# Substitutions in an antibody Fv against a DUF1244 protein

The target was a DUF1244 domain-containing protein from the Erythrobacter/Porphyrobacter group.

Target sequence: MNSNADPLGNLDDAQAAAAFRRLVRHLRHRHDAQNIELMGVAGFCRNCLADWIRDAGYPGDKETAREVIHGMPSAEWKATRQSPATEEQLARMAASVTKNAQE

Starting Fv, numbered sequentially along each chain: VH: QVQLKQSGAELMKPGASVKISCKATGYRLKFYFLEWVKQRPGHGLEWIGEILDIFDKTNYNEKFKGKATLTADTSSNTAYMQLSSLTSEDSAVYYCARANIYYDGTKASIVAVFWGQGTSVTVSS VL: DIQLTQSPASLSASVGETVTITCRASGNIDNYLAWYQQKQGKSPQLLVYNANNLADGVPSRFSGSGSGTQYSLKINSLQPEDFGNYYCQHQYSKPYTFGGGTKLELK

Backbone model:
């Protein structure tokens, strides 16, 4: 499928940026949805969004990019928002990420 | 095809540091546990530790804390192990290996499945 | 740390024979046990995971068994390509220690 046929290309940069910032703030709010759970459902999590802004040219390092996404340092997010993964959650992530290989 | 290609053999002096690379192709390294293993002739295999890059999770064998440091670079899909303060006991072949998680409905095991070719490190006495 | 004791340390056998290698753990590892084959100059290859499950592509002449602290790898009807070194490893708790190895040689 070429880019002219994909409607996502109809968003201008300002619209895409505003929507992305809304997504990030929503994910901060919904911290009850753990990164390990997001991995299991959709093959990505908040840490992936940090990787994606770096892929797009954000000049900060891995930790700085994660702080942009979380709205706090990663260590603080882990200490205050994150729970240890269960064995079932790890298994769901493992199955889910195999589907990412088609990217 | 999942493949791990490790950096070449190293001849090192005592007290130096070495950094071994492990480049993954055929998958995104950040989503899988990567295991590191040491093999000396006559000493068998030793588990050094593991890294799960997406969560910045590292687990080390206590024997290798302070000796080995595990890192990964998402953009190059490459993992690294640095060995510091080298001695003759660090002379070995070192492997990286991608693990699968095997789940039977109650238990999940992290098992190395895809192995790199090994990197020989020789420390002169 | 859980230690694994493999026996025998070495074993000579002929093509067509059946051999058994054992792995004893110093504490319960609850079937979190893998078996690896390593041929001279090569990387280890997974044979069995979770004590009794064959890895993809492993011939059915290999089988794993055991529970608790006592585990075995059985190789029926040895083939020329089966000679080499065998290691057990547990994944019950960190560190994921290996057994000392078993060298299987052609008689």
């Amino acid at each position: 499928m070429n880019s002219n046929a994909d409607p996502l290309g109809n968003l201008d940069d300002a619209q895409a940026a505003a929507a992305f910032r809304r997504l990030v703030r929503h994910l901060r709010h919904r911290h009850d949805a753990q990164n390990i759970e997001l991995m299991g459902v959709a093959g990505f999590c908040r840490n992936c969004l940090a990787d994606w802004i770096r892929d797009a040219g954000y000049p900060g390092d891995k930790e700085t990019a994660r702080e942009v996404i979380h709205g706090m340092p990663s260590a603080e997010w882990k200490a205050t928002r994150q729970s240890p993964a269960t064995e079932e959650q790890l298994a769901r992530m493992a199955a889910s990420v195999t589907k990412n290989a088609q990217e | 095809q999942v493949q791990l290609k490790q950096s070449g053999a190293e001849l090192m002096k005592p007290g130096a540091s070495v950094k071994i690379s492990c480049k993954a192709t055929g998958y995104r390294l950040k989503f899988y546990f990567l295991e590191w293993v040491k093999q000396r002739p006559g000493h068998g295999l030793e588990w050094i530790g593991e890294i799960l890059d997406i969560f910045d999770k590292t687990n080390y064998n206590e024997k290798f804390k302070g000796k080995a440091t595990l890192t990964a670079d998402t953009s190059s899909n490459t993992a690294y192990m640095q060995l510091s303060s080298l001695t003759s006991e660090d002379s070995a072949v070192y492997y990286c290996a991608r693990a699968n998680i095997y789940y039977d409905g109650t238990k999940a095991s992290i098992v190395a499945v895809f192995w790199g070719q090994g990197t020989s490190v020789t420390v002169s006495s | 740390d859980i230690q694994l004791t493999q026996s025998p340390a070495s074993l000579s056998a002929s093509v067509g024979e059946t051999v058994t290698i054992t792995c004893r753990a110093s504490g319960n590892i609850d079937n979190y046990l893998a078996w690896y084959q390593q041929k001279q100059g090569k990387s280890p290859q997974l044979l069995v995971y979770n004590a009794n499950n064959l890895a993809d592509g492993v011939p059915s002449r290999f089988s794993g068994s055991g529970s608790g602290t006592q585990y075995s790898l059985k190789i029926n009807s040895l083939q020329p390509e089966d000679f080499g070194n065998y290691y057990c490893q547990h994944q019950y708790s960190k560190p994921y220690t290996f057994g000392g190895g078993t060298k299987l040689e052609l008689k």

Every structure and every effect on binding described here was computed by a predictive model rather than measured.

## Step 1: heavy-chain Lys107Arg

Heavy-chain Lys107, in CDR-H3, only grazed target Glu87 before it was replaced by arginine. Computed binding went up, and the variant became the current lead.

Arginine was just as marginal a contact, but heavy-chain Tyr103 now rested against Glu87. With the positive charge unchanged, any benefit may have come from a small adjustment of the loop.

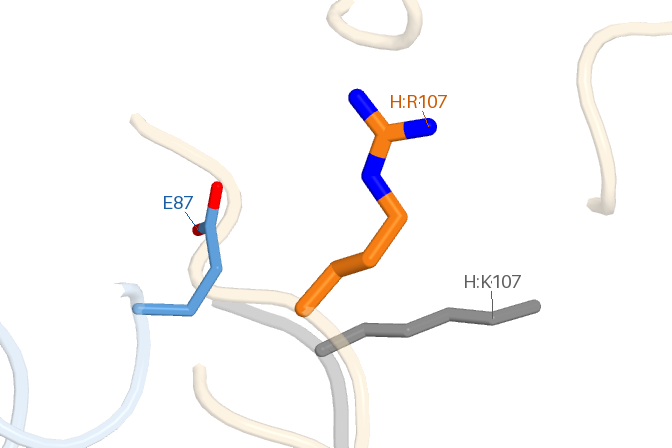
Heavy-chain Lys107Arg beside target Glu87, with the old side chain in gray, the new one in orange and the target in blue. Only one of the repeated predictions is pictured each time, with dashes for its possible hydrogen bonds; only those that persist from model to model count as bonds in the text.

## Step 2: heavy-chain Asp53Ser+Ile54Gln+Asp56Gln+Ile101Arg

This step changed four heavy-chain residues together. In CDR-H2, Asp53 formed a salt bridge with target Lys62, and Asp56 with Lys62 and Arg66, while Ile54 lay against target Cys45, Asn47 and Cys48. In CDR-H3, Ile101 met target Leu90 and Ala94. Computed binding fell sharply, and the set was discarded.

The variant could not be placed reliably on the target. Removing acidic partners for basic residues while making hydrophobic contacts polar was probably too disruptive, although no single substitution could be blamed.

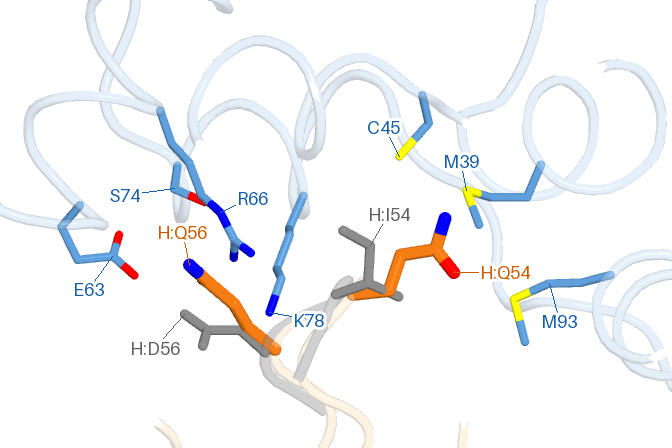
Heavy-chain Ile54Gln+Asp56Gln, overlaid on the earlier pose, near target Met39, Cys45, Glu63, Arg66 and Lys78.

## Step 3: heavy-chain Ala108Val

Valine replaced heavy-chain Ala108, a CDR-H3 residue that touched target Glu87 and shared a backbone hydrogen bond with it. Computed binding went down, so the current lead kept alanine.

Valine still touched Glu87, but the hydrogen bond was gone, and heavy-chain Tyr103 lost contact with target Glu87 and Glu88. The cost seemed to lie in how the loop settled in this particular sequence.

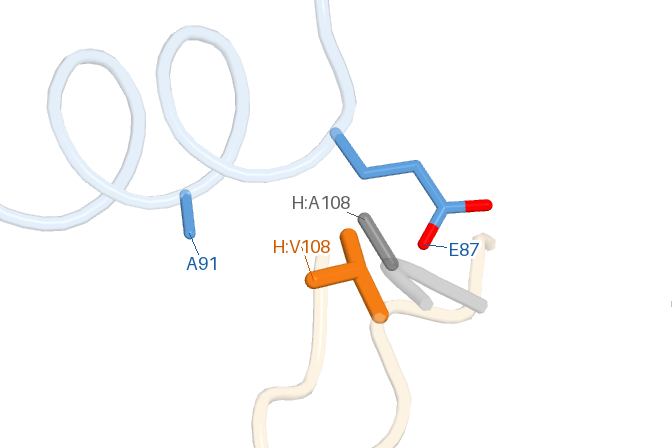
Heavy-chain Ala108Val with target Glu87 and Ala91.

## Step 4: heavy-chain Phe33Tyr

Heavy-chain Phe33, in CDR-H1, brushed target Leu90, and changing it to tyrosine added a hydroxyl to the ring. The substitution raised computed binding and was carried forward.

Tyrosine made the same faint contact, while heavy-chain Asp56 lost its salt bridge to target Arg66. These contacts did not explain the gain.

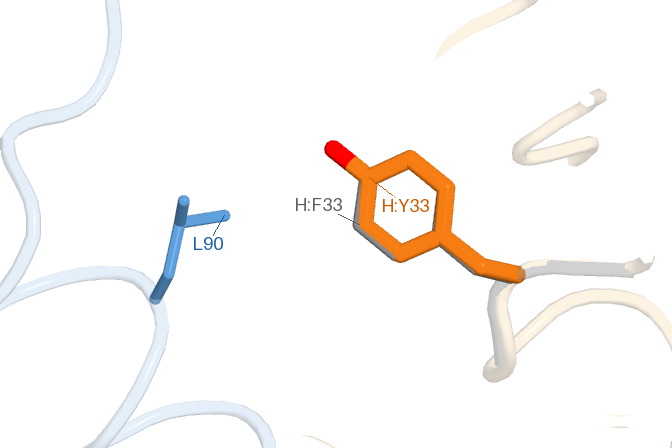
Heavy-chain Phe33Tyr near target Leu90.

## Step 5: heavy-chain Phe31Ile

Isoleucine took the place of heavy-chain Phe31 in CDR-H1, whose ring nestled against target Met39, Cys48 and Val97. A large drop in computed binding followed, and phenylalanine stayed.

Isoleucine reached Met39 and Val97 but not Cys48, which also lost its contact with heavy-chain Ile54. Hydrophobicity alone was apparently insufficient: a shorter, branched side chain could not span the surface that the ring had covered.

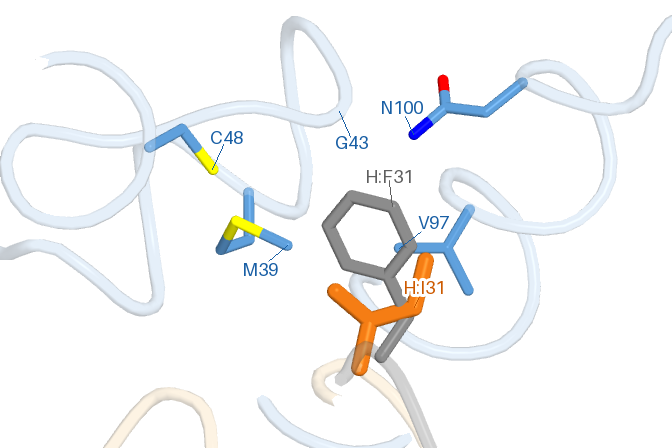
Heavy-chain Phe31Ile among target Met39, Gly43, Cys48, Val97 and Asn100.

## Step 6: heavy-chain Tyr32Asn

The neighboring heavy-chain Tyr32, which leaned on target Val97, was changed to asparagine. Computed binding declined, leaving the current lead as it was.

Asparagine found no lasting contact with the target. Its small polar amide was probably a poor substitute for an aromatic ring against a nonpolar valine.

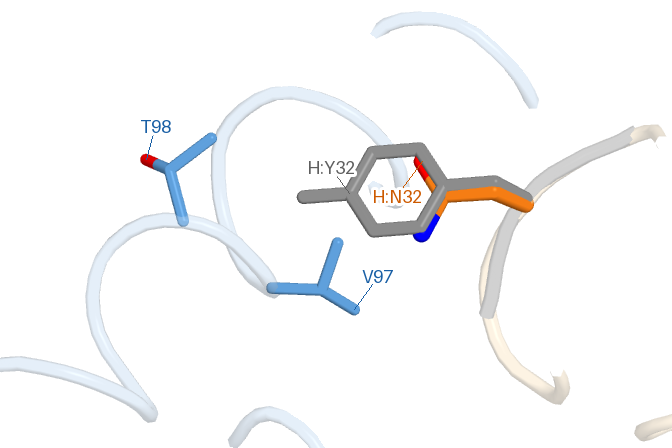
Heavy-chain Tyr32Asn with target Val97 and Thr98.

## Step 7: heavy-chain Arg107Lys

Heavy-chain Arg107, at the fringe of target Glu87, was returned to lysine, now with Phe33Tyr present. Computed binding rose, giving a current lead that differed from the start only by heavy-chain Phe33Tyr.

Lysine again just skimmed Glu87, so the contacts offered no explanation. The exchange had now been favored in both directions, which could reflect the changed background or variability in the predictions. Neither residue could be called generally preferable.

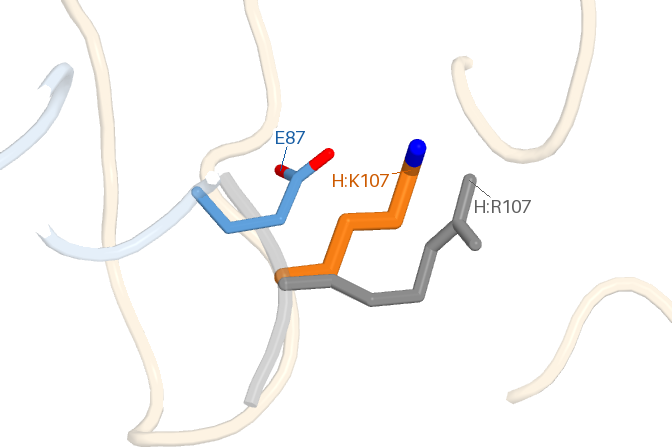
Heavy-chain Arg107Lys beside target Glu87.

## Step 8: heavy-chain Arg28Lys

Lysine was substituted for heavy-chain Arg28, a CDR-H1 residue with no consistent target contact. Computed binding was essentially unchanged, and arginine was retained.

Lysine did not engage the target either. Exchanging one basic residue for another outside the contact surface presumably altered little that mattered.

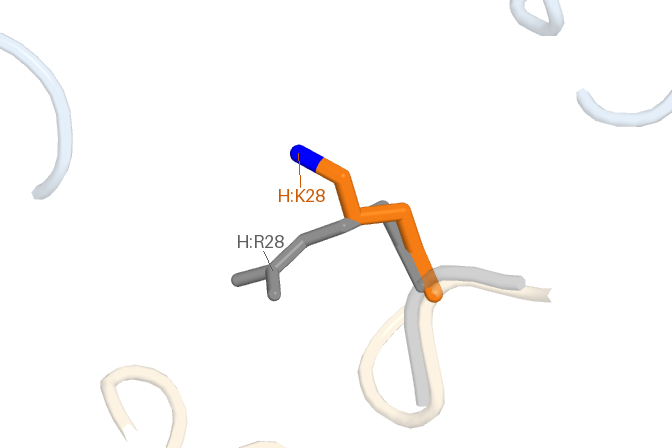
Heavy-chain Arg28Lys, with no target residue close enough to draw.

## Step 9: heavy-chain Ala108Val

Heavy-chain Ala108, still touching target Glu87 and hydrogen-bonded to it through the backbone, was again changed to valine, this time alongside heavy-chain Tyr33 and Lys107. Computed binding held about level, and the substitution was not adopted.

Here valine preserved both interactions with Glu87 and also reached target Leu90. Comparison with step 3 suggested that valine was tolerated when the loop's existing contacts survived, although the extra packing brought no evident benefit.

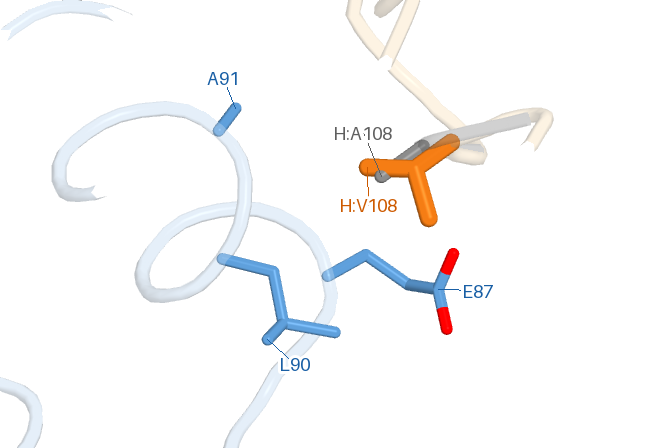
Heavy-chain Ala108Val with target Glu87, Leu90 and Ala91.

## Step 10: heavy-chain Lys107Tyr

Heavy-chain Lys107, with its glancing contact to target Glu87, was replaced by tyrosine. Computed binding went down steeply, so lysine remained.

The ring pressed against Glu87, but the binder shifted. Heavy-chain Tyr103 came away from target Glu87 and Glu88, and heavy-chain Ala108 lost its backbone hydrogen bond to Glu87. Accommodating the ring apparently cost more than the new contact supplied, and losing a positive charge near these glutamates may have added to the penalty.

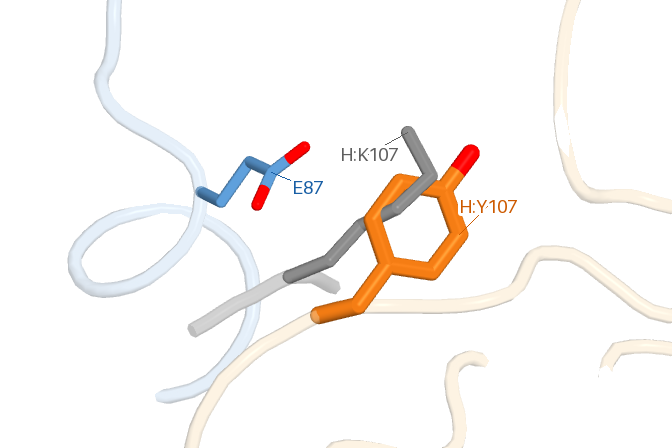
Heavy-chain Lys107Tyr beside target Glu87.

## Step 11: heavy-chain Asp56Leu

In the current lead, heavy-chain Asp56 formed salt bridges with target Lys62 and, once again, Arg66. Replacing it with leucine lowered computed binding greatly, and the variant was set aside.

Leucine had no stable target partner, and the binder adopted a different pose. An uncharged side chain could not pair with this basic patch, so the aspartate had probably helped to orient the antibody.

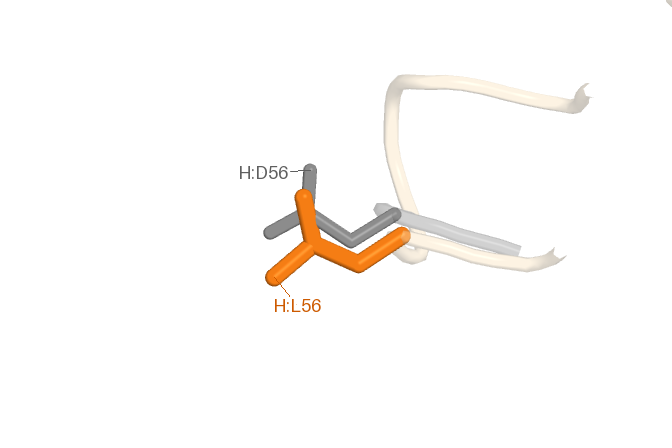
Heavy-chain Asp56Leu, with the old binder overlaid on the new pose and no target residue close enough to draw.

## Step 12: heavy-chain Tyr103Thr

Threonine replaced heavy-chain Tyr103, which lay across target Glu87, Glu88 and Ala91. The result was a large fall in computed binding, and tyrosine was kept.

Threonine retained only the Ala91 contact. Elsewhere, heavy-chain Ile54 gained contact with target Cys45, heavy-chain Asp56 made a backbone hydrogen bond with target Lys78, and light-chain Tyr32 hydrogen-bonded to target Glu87. These additions apparently could not make up for the broad ring lying along the target helix.

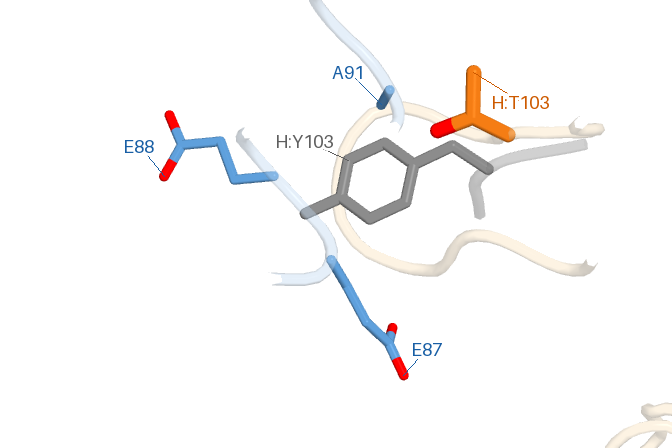
Heavy-chain Tyr103Thr with target Glu87, Glu88 and Ala91.

## Step 13: heavy-chain Phe55Met+Lys57Ile+Ala99Gly+Ala108Val

This step combined four heavy-chain substitutions in CDR-H2 and CDR-H3. Phe55 sat against target Asn35, Ile36 and Met93, with a backbone hydrogen bond to target Lys78. Heavy-chain Lys57 and Ala99 had no persistent target contacts, and Ala108 held target Glu87 as before. Computed binding went up, and all four entered the current lead.

Met55 kept the Asn35 and Ile36 contacts, left Met93 and made its backbone hydrogen bond with target Gln82 instead. Ile57 and Gly99 remained unengaged, while Val108 preserved the interactions with Glu87.

Nearby, heavy-chain Leu52 now met target Met93, and heavy-chain Asp53 gained a salt bridge to target Arg66. Heavy-chain Ile54 reached target Met39 but lost a backbone hydrogen bond to Arg66. CDR-H2 may have settled into a better overall fit, though the gain could be credited only to the combination.

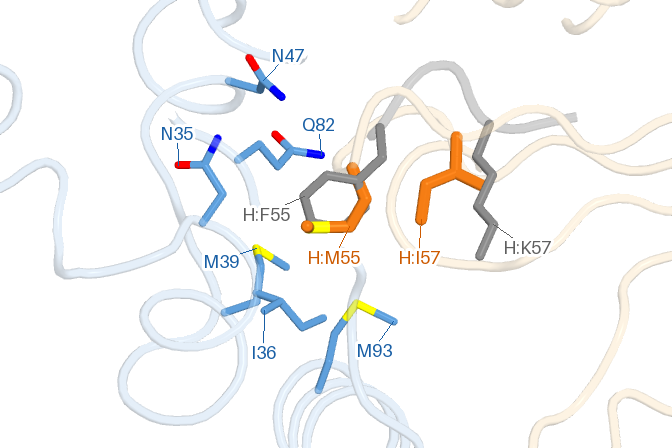
Heavy-chain Phe55Met+Lys57Ile near target Asn35, Ile36, Met39, Asn47, Gln82 and Met93.

## Step 14: heavy-chain Ile54Arg

Heavy-chain Ile54, tucked against target Met39, Cys45, Asn47 and Cys48 with a backbone hydrogen bond to Asn47, was changed to arginine. Computed binding dropped far below that of the current lead, which kept isoleucine.

Arginine maintained those contacts and added a salt bridge to target Asp51, but it also brought a positive charge close to target Arg66. Repulsion, together with the cost of taking a charge out of water into a largely nonpolar site, probably outweighed the new bridge.

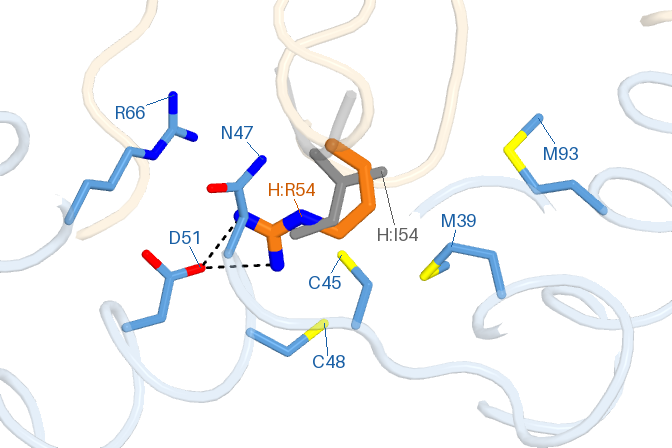
Heavy-chain Ile54Arg among target Met39, Cys45, Asn47, Cys48, Asp51 and Arg66.

## Step 15: heavy-chain Thr106Ser

Serine replaced heavy-chain Thr106, a CDR-H3 residue that scarcely reached target Glu87. Computed binding stayed much the same, and threonine remained.

Serine was equally peripheral, although heavy-chain Ile101 picked up contact with target Leu90. The threonine methyl group appeared to contribute little.

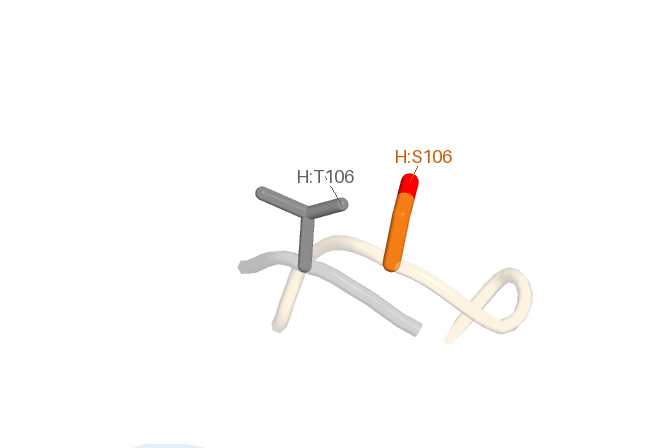
Heavy-chain Thr106Ser, with no target residue close enough to draw.

## The final design: heavy-chain Phe33Tyr+Phe55Met+Lys57Ile+Ala99Gly+Ala108Val

The best design overall came from step 13 and left the light chain unchanged. Its computed binding was far above that of the start, and its interface was predicted with confidence.

Final sequence: VH: QVQLKQSGAELMKPGASVKISCKATGYRLKFYYLEWVKQRPGHGLEWIGEILDIMDITNYNEKFKGKATLTADTSSNTAYMQLSSLTSEDSAVYYCARGNIYYDGTKVSIVAVFWGQGTSVTVSS VL: DIQLTQSPASLSASVGETVTITCRASGNIDNYLAWYQQKQGKSPQLLVYNANNLADGVPSRFSGSGSGTQYSLKINSLQPEDFGNYYCQHQYSKPYTFGGGTKLELK

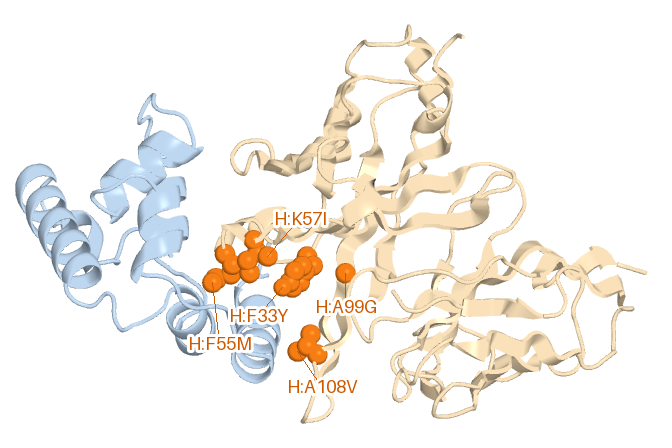
The whole final complex, with the target in pale blue, the binder in pale orange and side chains that differ from the start as orange spheres.

## What the predictions favored against this target

The heavy-chain loops carried the modelled interface. The predictions favored aromatic side chains at heavy-chain 31, spanning target Met39, Cys48 and Val97; at heavy-chain 32, against Val97; and at heavy-chain 103, along target Glu87 and Ala91. The smaller replacement tried at each lowered computed binding.

In CDR-H2, they favored hydrophobic isoleucine at heavy-chain 54 and an acidic residue at 56, facing the target's basic patch around Lys62 and Arg66. Heavy-chain Asp53 also paired with that patch, heavy-chain Lys30 with target Asp51, and heavy-chain Ile101 touched target Ala94, though none was tested alone.

Heavy-chain 107 accepted lysine or arginine, and 108 accepted alanine or valine when the backbone hydrogen bond to target Glu87 survived. Tyrosine was preferred at heavy-chain 33 for unclear reasons, while heavy-chain Met55, Ile57, Gly99 and Val108 showed a benefit only as a group.

The predictions argued against shrinking the rings at heavy-chain 31, 32 and 103, placing a positive charge at 54, removing the acid at 56 or putting tyrosine at 107. A new contact was not enough when it displaced existing ones or brought like charges together.